# Editing a nanobody against a bacterial NTF2 family protein

A cysteine sat in a loop at one side of the binding site, close to a glutamate and just ahead of a strand bearing a leucine. The site belonged to a bacterial nuclear transport factor 2 (NTF2) family protein, and the binder was a nanobody. All structures and outcomes here were computed, so experiments might show different effects on binding.

Target sequence: MSEAIVQKQVEAYNSRDVNQFLSYYSQTITIYQHPDELLVSGLAQMKQRYGRFFEQNPELHCEIVNRIVFGPYVIDFEKVTGTTEKCVLEAVAIYRVEAGLIQQVYFL

Starting nanobody: QLQLVESGGGLVQAGGSMRLSCAASGTIFNLFMGWHRQAPGKQRELVAKIFSSGTVYDDSVKGRFTISRDNTKNTVYLQMNSLKVEDTAVYYCAARRWLNDGKQYWGQGTQVTVSS

Structure prediction before any mutation:
Amino acid sequence: MSEAIVQKQVEAYNSRDVNQFLSYYSQTITIYQHPDELLVSGLAQMKQRYGRFFEQNPELHCEIVNRIVFGPYVIDFEKVTGTTEKCVLEAVAIYRVEAGLIQQVYFL
Amino acid sequence: QLQLVESGGGLVQAGGSMRLSCAASGTIFNLFMGWHRQAPGKQRELVAKIFSSGTVYDDSVKGRFTISRDNTKNTVYLQMNSLKVEDTAVYYCAARRWLNDGKQYWGQGTQVTVSS
Repeated sequence: MSEAIVQKQVEAYNSRDVNQFLSYYSQTITIYQHPDELLVSGLAQMKQRYGRFFEQNPELHCEIVNRIVFGPYVIDFEKVTGTTEKCVLEAVAIYRVEAGLIQQVYFL
Repeated sequence: QLQLVESGGGLVQAGGSMRLSCAASGTIFNLFMGWHRQAPGKQRELVAKIFSSGTVYDDSVKGRFTISRDNTKNTVYLQMNSLKVEDTAVYYCAARRWLNDGKQYWGQGTQVTVSS
């Protein structure tokens, strides 16, 4: 179920367990920033990006404020705290889940 | 690709004021935006940065400089008051996504020269 996979990756994110976090993603994962900026392609880039981010931010915490579930899609409004910037960071992430793995993420 | 274009630099006497502008080619509301400066022979240094929840200033400019933004115009400003000769530098606009570590977008820079 698409929501369950996305929720598990949030929990891994909040424990800063990079290997568990990556286990919920496809080998061919792509992450985009609206409108068309590719941020991450593949698990190697994913591990480098999030591994560093987790190491630099030991108090990192993501709260899901609102969630929409629509077939293979999950849309989360997130509030992230505990970064070195000492501010509340906001994001809207669109996840596409197929074959039990997150295939694509699209940030607004 | 996000593009940043600075304007407003030039020559000003010590004690004077100047306002720099940075026009972005896209939406800026969820970006860290900032101003950096580089004096001759020195490394580029942070002057001020702004995000949705607050601002940070270098100690050397606190009380004299103000960063602000207009999200409807995708523009960031640096109001510089009580200018000193040591403020002379090339000023660069910078932008960074909080999730895209290591990628910082830069403008071309604008020269600010403070004469005594």

Numbering runs sequentially along each chain, without an antibody scheme. At the start, the nanobody's CDR1 and CDR2 loops met the target between Glu85 and Glu90, a stretch that included the cysteine, Cys87. CDR3 also reached the target's Gln33, Glu37, Arg49 and Phe107. Each mutant was compared with the baseline, meaning the best design up to that point.

## G54W

Placing tryptophan at position 54 in CDR2 increased predicted affinity. Glycine had made no lasting contact, whereas Trp54 lay against the target's Glu85 and Cys87, probably helping by covering the loop with a broad ring. Elsewhere, the nanobody's Trp98 gained packing against target Glu90, and its Asp101 lost a salt bridge to target Arg52. This mutant became the baseline.

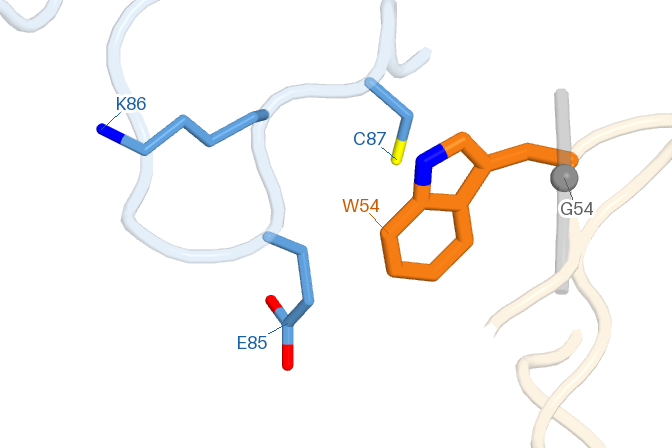
G54W is shown with the old residue in gray, the new side chain in orange, and target Glu85, Lys86 and Cys87 in blue. The close-ups each come from a single predicted structure, whose polar contacts are dashed; some don't hold up in repeat predictions, and the text doesn't count them.

## F32V

With F32V in CDR1, the modelled interface deteriorated sharply. Phe32 had rested on the target's Glu85, Cys87 and Leu89. The mutant could not be placed reliably, so its contacts were unknown. Valine is hydrophobic too, but it was probably too short to span the same patch, and Phe32 stayed.

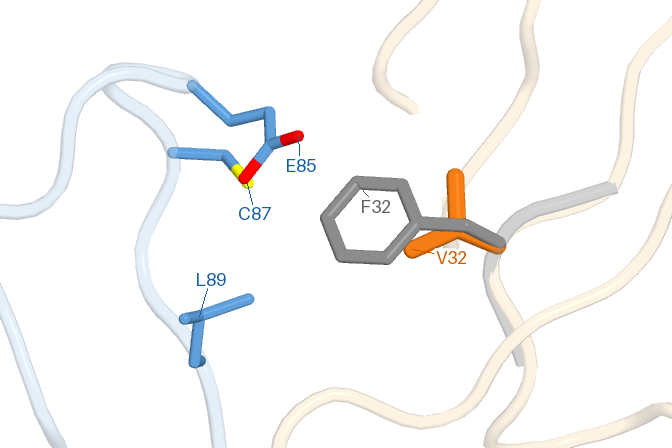
F32V is overlaid on the earlier design's pose, beside target Glu85, Cys87 and Leu89.

## R97S

Predicted affinity decreased greatly when serine replaced Arg97 in CDR3. The arginine had packed against target Gln33 and formed a salt bridge with target Glu37. No dependable binding arrangement emerged for the mutant, plausibly because serine lacked the reach to engage this surface. The edit was dropped.

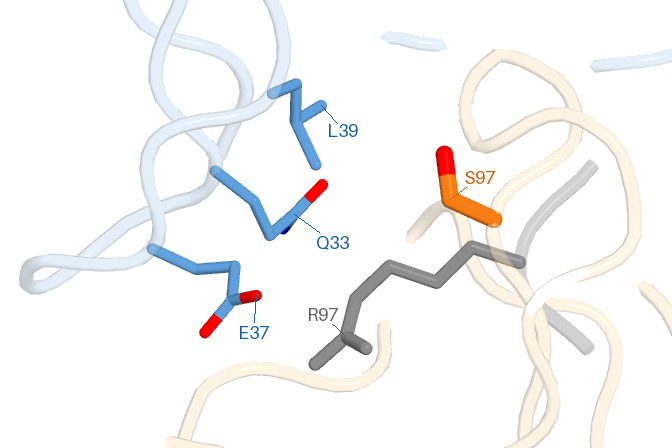
R97S is shown near target Gln33, Glu37 and Leu39.

## W98H

The neighbouring CDR3 edit, W98H, caused a large decrease in predicted affinity. Trp98 had covered the target's Val80, Leu89 and Glu90 while hydrogen bonding to the Glu90 backbone. Histidine kept the bond but packed only against Leu89, which suggested that the bond could not suffice without the larger ring. The nanobody's Leu99 also lost its backbone hydrogen bond to target Arg49, and its Asn100 came away from target Leu39. Trp98 was retained.

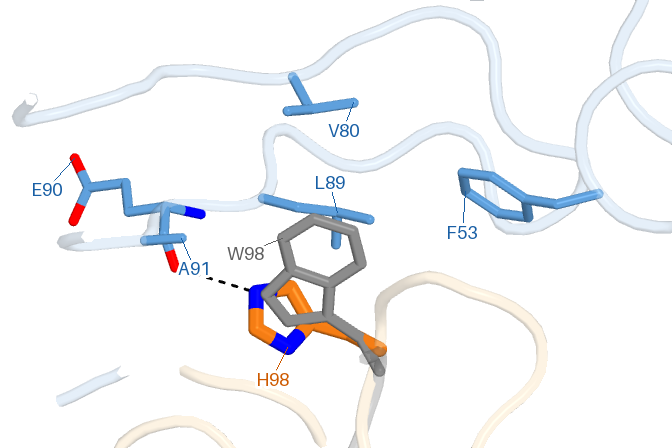
W98H appears among target Phe53, Val80, Leu89, Glu90 and Ala91.

## N30K and R96Y

This mutant combined N30K in CDR1 with R96Y in CDR3, and its modelled interface deteriorated severely. Asn30 had hydrogen bonded to the backbone of target Glu90, but Lys30 found no stable partner. Arg96 had formed a salt bridge with target Glu85, whereas Tyr96 leaned on target Cys87. The nanobody also adopted a different pose. Either lost polar contact could have mattered, so neither edit could be blamed alone. Both were discarded.

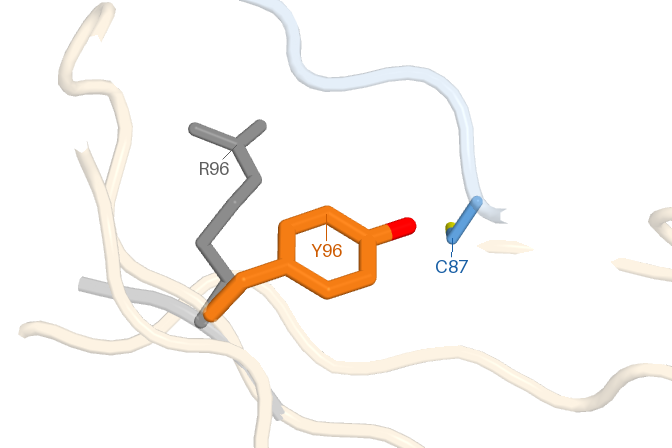
R96Y is shown beside target Cys87, with the old binder overlaid on the new pose.

## L99D

Aspartate in place of Leu99 in CDR3 decreased predicted affinity. Leucine had touched target Phe107 and used its backbone to hydrogen bond with target Arg49. Asp99 instead made a salt bridge to Arg49 and met target Phe53.

The pose shifted as well. Among other changes, the nanobody's Asn30 moved its hydrogen bond from the backbone of target Glu90 to that of Leu108. The new charge pair apparently did not repay the lost contacts and the cost of drawing a carboxylate out of water. Leu99 remained.

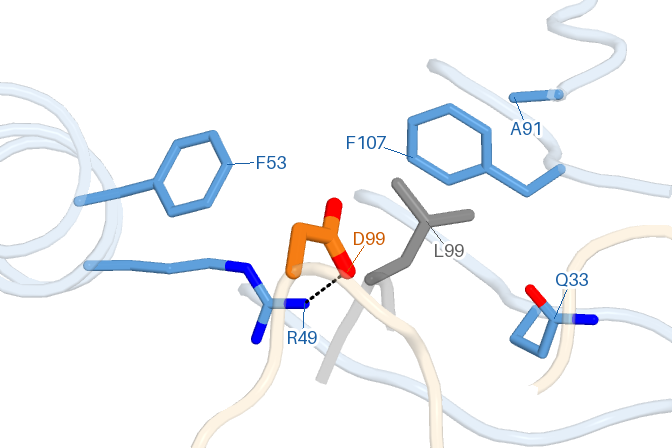
L99D is drawn with target Gln33, Arg49, Phe53, Ala91 and Phe107.

## N30F

A steep decrease in predicted affinity followed N30F. Phe30 spread across the target's Glu90, Ala91, Val92 and Leu108, but gave up asparagine's hydrogen bond to the Glu90 backbone. Changes elsewhere included the nanobody's Trp54 losing contact with target Glu85. Together with the lysine mutant, this suggested that a compact polar group suited the position better than a bulkier side chain, even one that touched more of the target. Asn30 was kept.

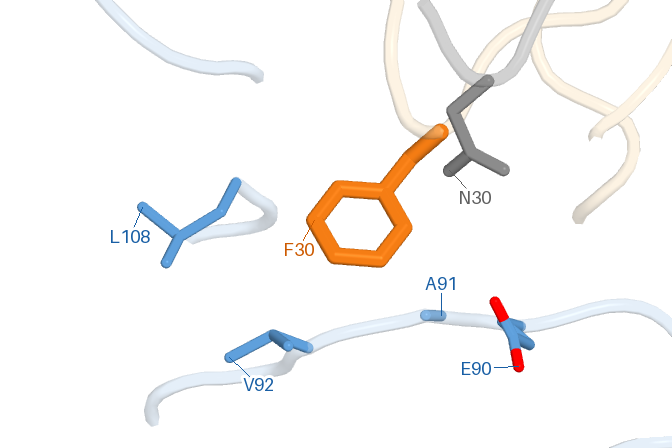
N30F is shown against target Glu90, Ala91, Val92 and Leu108.

## L99P

The modelled interface deteriorated with proline at position 99. Pro99 still packed against target Phe107, but the backbone hydrogen bond to target Arg49 disappeared. Next door, the nanobody's Trp98 exchanged packing on target Glu90 for Phe53. Proline restricts backbone geometry and may have bent CDR3 away from its preferred shape. The baseline did not change.

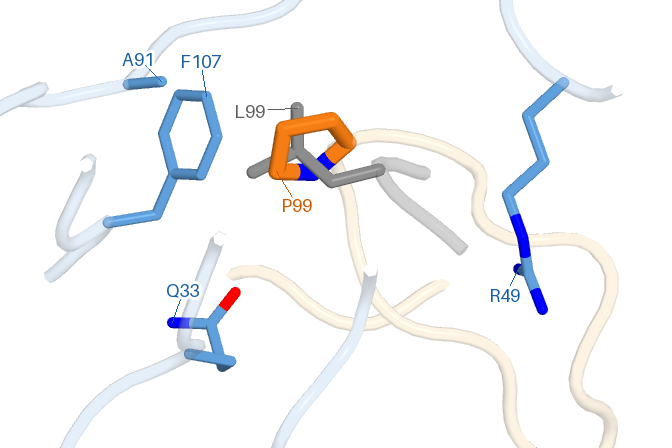
L99P appears with target Gln33, Arg49, Ala91 and Phe107.

## F51Y

Adding a hydroxyl through F51Y in CDR2 improved the modelled interface. In the baseline, Phe51 lay against target Leu89. Tyr51 preserved that packing and added a hydrogen bond to the backbone of target Glu90. Backbone groups along an exposed strand can offer well-oriented partners, and this bond probably outweighed the contact lost between nanobody Asn100 and target Leu39. F51Y joined G54W in the baseline.

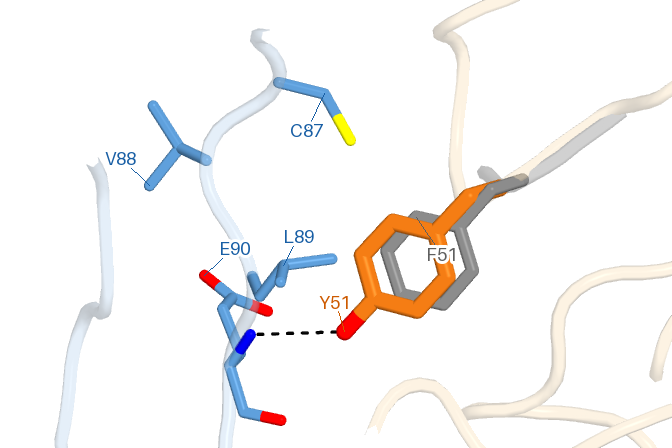
F51Y is shown alongside target Cys87, Val88, Leu89 and Glu90.

## W54F and R97Y

When W54F and R97Y were made together, predicted affinity increased. Phe54 held tryptophan's contacts with target Glu85 and Cys87 and added Lys86. Tyr97 gave up arginine's salt bridge to target Glu37 but stayed against the target's Gln33, reached its Phe107 and hydrogen bonded to its Leu108 backbone. The nanobody's Asn100 also gained a hydrogen bond to target Gln33 and regained contact with Leu39.

Better fit at either position could have contributed, so the gain belonged to the pair. Both edits were carried forward.

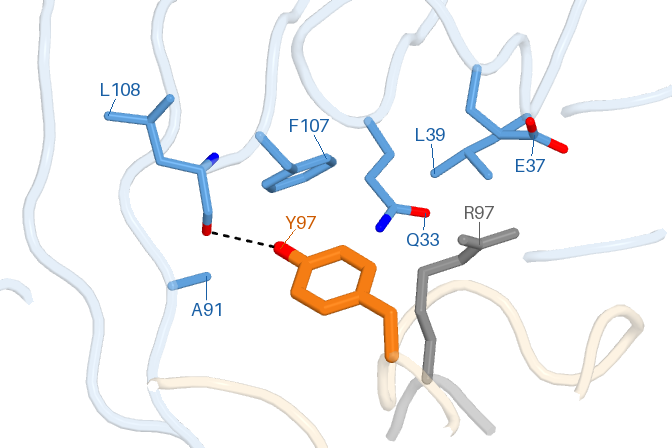
R97Y is drawn among target Gln33, Glu37, Leu39, Ala91, Phe107 and Leu108.

## F54Y

F54Y left predicted affinity essentially unchanged. Like phenylalanine, Tyr54 covered the target's Glu85, Lys86 and Cys87, and it added hydrogen bonds to Glu85 and the Lys86 backbone. These brought no clear benefit, perhaps because they merely replaced bonds to water. The baseline kept Phe54.

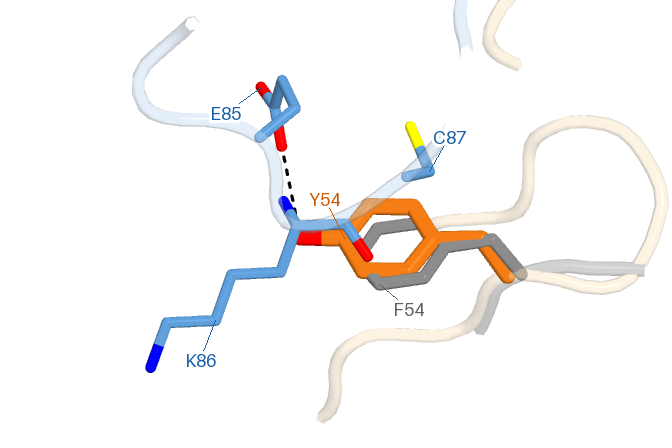
F54Y is shown next to target Glu85, Lys86 and Cys87.

## W98F

Exchanging Trp98 for phenylalanine made the modelled interface deteriorate substantially. Phe98 retained contact with target Leu89 but lost the packing on Val80 and Glu90, along with the hydrogen bond to the Glu90 backbone. The nanobody's Tyr97 also left target Phe107 and Leu108 for Glu37 and Leu39. Histidine had offered a hydrogen bond donor and phenylalanine a hydrophobic ring, but the site seemed to need tryptophan's combination of breadth and donor. The edit was set aside.

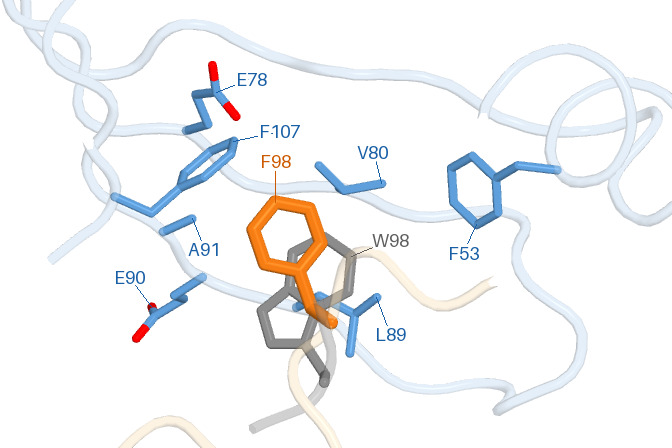
W98F appears with target Phe53, Glu78, Val80, Leu89, Glu90, Ala91 and Phe107.

## Y51R

Predicted affinity decreased sharply with arginine at position 51. Arg51 still touched target Leu89 but lacked tyrosine's hydrogen bond to the Glu90 backbone. The nanobody's Tyr97 and Trp98 lost their own bonds to the target backbone too, although some new contacts formed in CDR3. Phenylalanine had also lacked the bond at position 51, so arginine's charge or flexibility may have added to the damage. Tyr51 stayed.

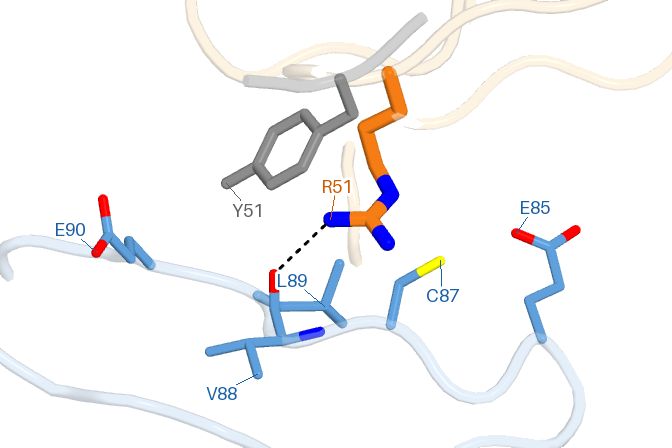
Y51R is shown beside target Glu85, Cys87, Val88, Leu89 and Glu90.

## L99D alongside Tyr51, Phe54 and Tyr97

Repeated on the updated baseline, L99D again decreased predicted affinity. This time Asp99 kept the backbone hydrogen bond to target Arg49, but leucine's packing against target Phe107 was still lost. The nanobody's Tyr97 also parted from target Phe107 and Leu108. A similar outcome in both backgrounds suggested that a carboxylate was a poor neighbour for this aromatic patch, and leucine was retained.

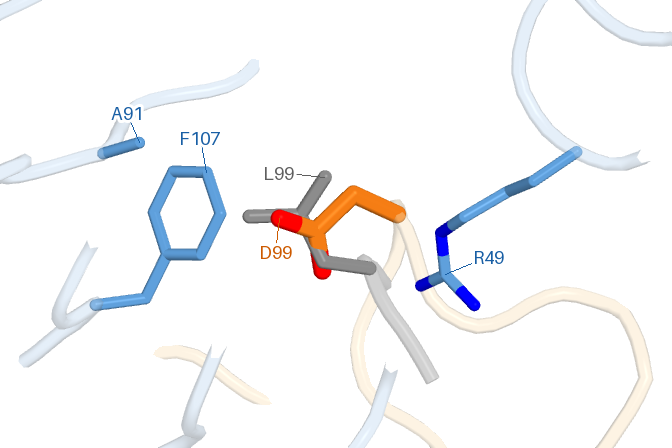
L99D is drawn near target Arg49, Ala91 and Phe107.

## Y51L and Y97L

With leucine replacing both Tyr51 and Tyr97, the modelled interface deteriorated greatly. Each tyrosine had combined packing with a hydrogen bond to the target backbone, at Glu90 and Leu108 respectively. Leucine's side chain offers neither a flat ring nor a hydroxyl, which may explain the result. However, the mutant's placement was too uncertain to read contacts from, and the edits' effects could not be separated. Neither was kept.

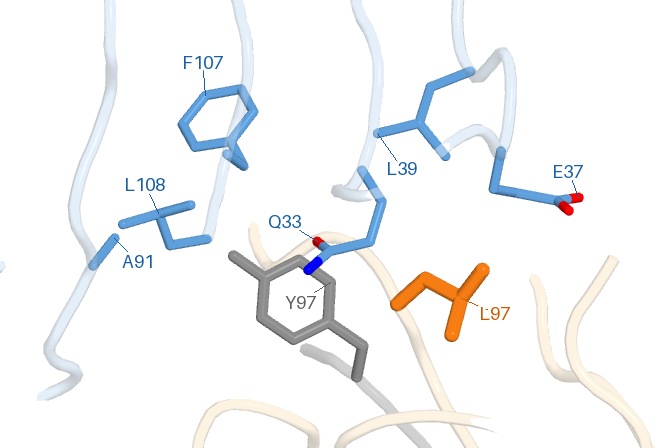
Y97L is shown with target Gln33, Glu37, Leu39, Ala91, Phe107 and Leu108.

## Y97N

Y97N produced a large decrease in predicted affinity. Asn97 hydrogen bonded to target Gln33, but tyrosine's packing on the target's Gln33 and Phe107 vanished, as did its bond to the Leu108 backbone. The nanobody's Asn100 also lost its bond to Gln33. As with serine, a short polar side chain seemed unable to span a space that arginine and tyrosine could. The baseline kept Tyr97.

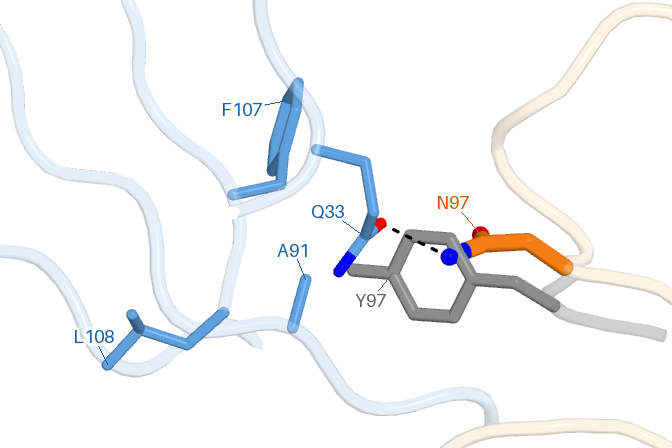
Y97N appears beside target Gln33, Ala91, Phe107 and Leu108.

## The resulting design

The best design overall was the baseline formed by W54F and R97Y. It differed from the start by F51Y, G54F and R97Y. Its predicted affinity was far higher than the starting nanobody's, and its interface was modelled with confidence.

Final nanobody: QLQLVESGGGLVQAGGSMRLSCAASGTIFNLFMGWHRQAPGKQRELVAKIYSSFTVYDDSVKGRFTISRDNTKNTVYLQMNSLKVEDTAVYYCAARYWLNDGKQYWGQGTQVTVSS

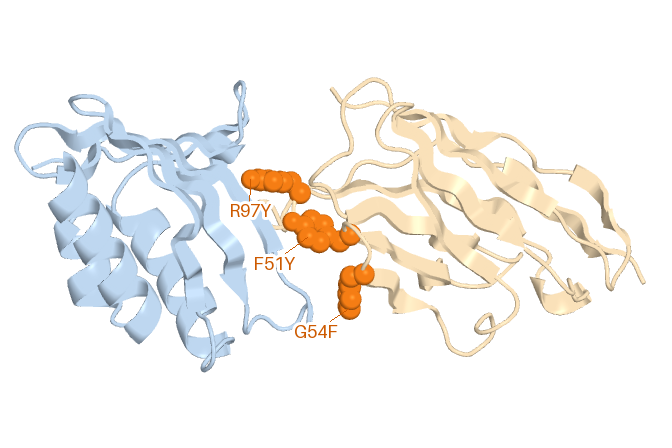
The whole final complex is shown with the target in pale blue, the binder in pale orange, and side chains that differ from the start as orange spheres.

## What this target wanted from a binder

The predictions favored aromatic side chains that packed against the target's strands while hydrogen bonding to their backbone. The nanobody's Tyr51 and Trp98 did this at target Leu89 and Glu90, and its Tyr97 at target Phe107 and Leu108. Around the target's Glu85 loop, they favored phenylalanine at binder position 32 and an aromatic ring at 54, where phenylalanine and tyrosine served about equally.

Among the residues tried, a compact, hydrogen-bonding asparagine was preferred at binder position 30, and a hydrophobic leucine at 99. Salt bridges from the nanobody's Lys49 and Arg96 to target Glu85, and from its Lys103 to target Glu37, completed the modelled interface, though none was tested alone.

The predictions argued against smaller side chains at binder positions 32, 97 and 98, bulk at 30, arginine at 51, and aspartate or proline at 99. Above all, they favored designs that added contacts while preserving the existing aromatic packing and hydrogen bonds to the target's backbone.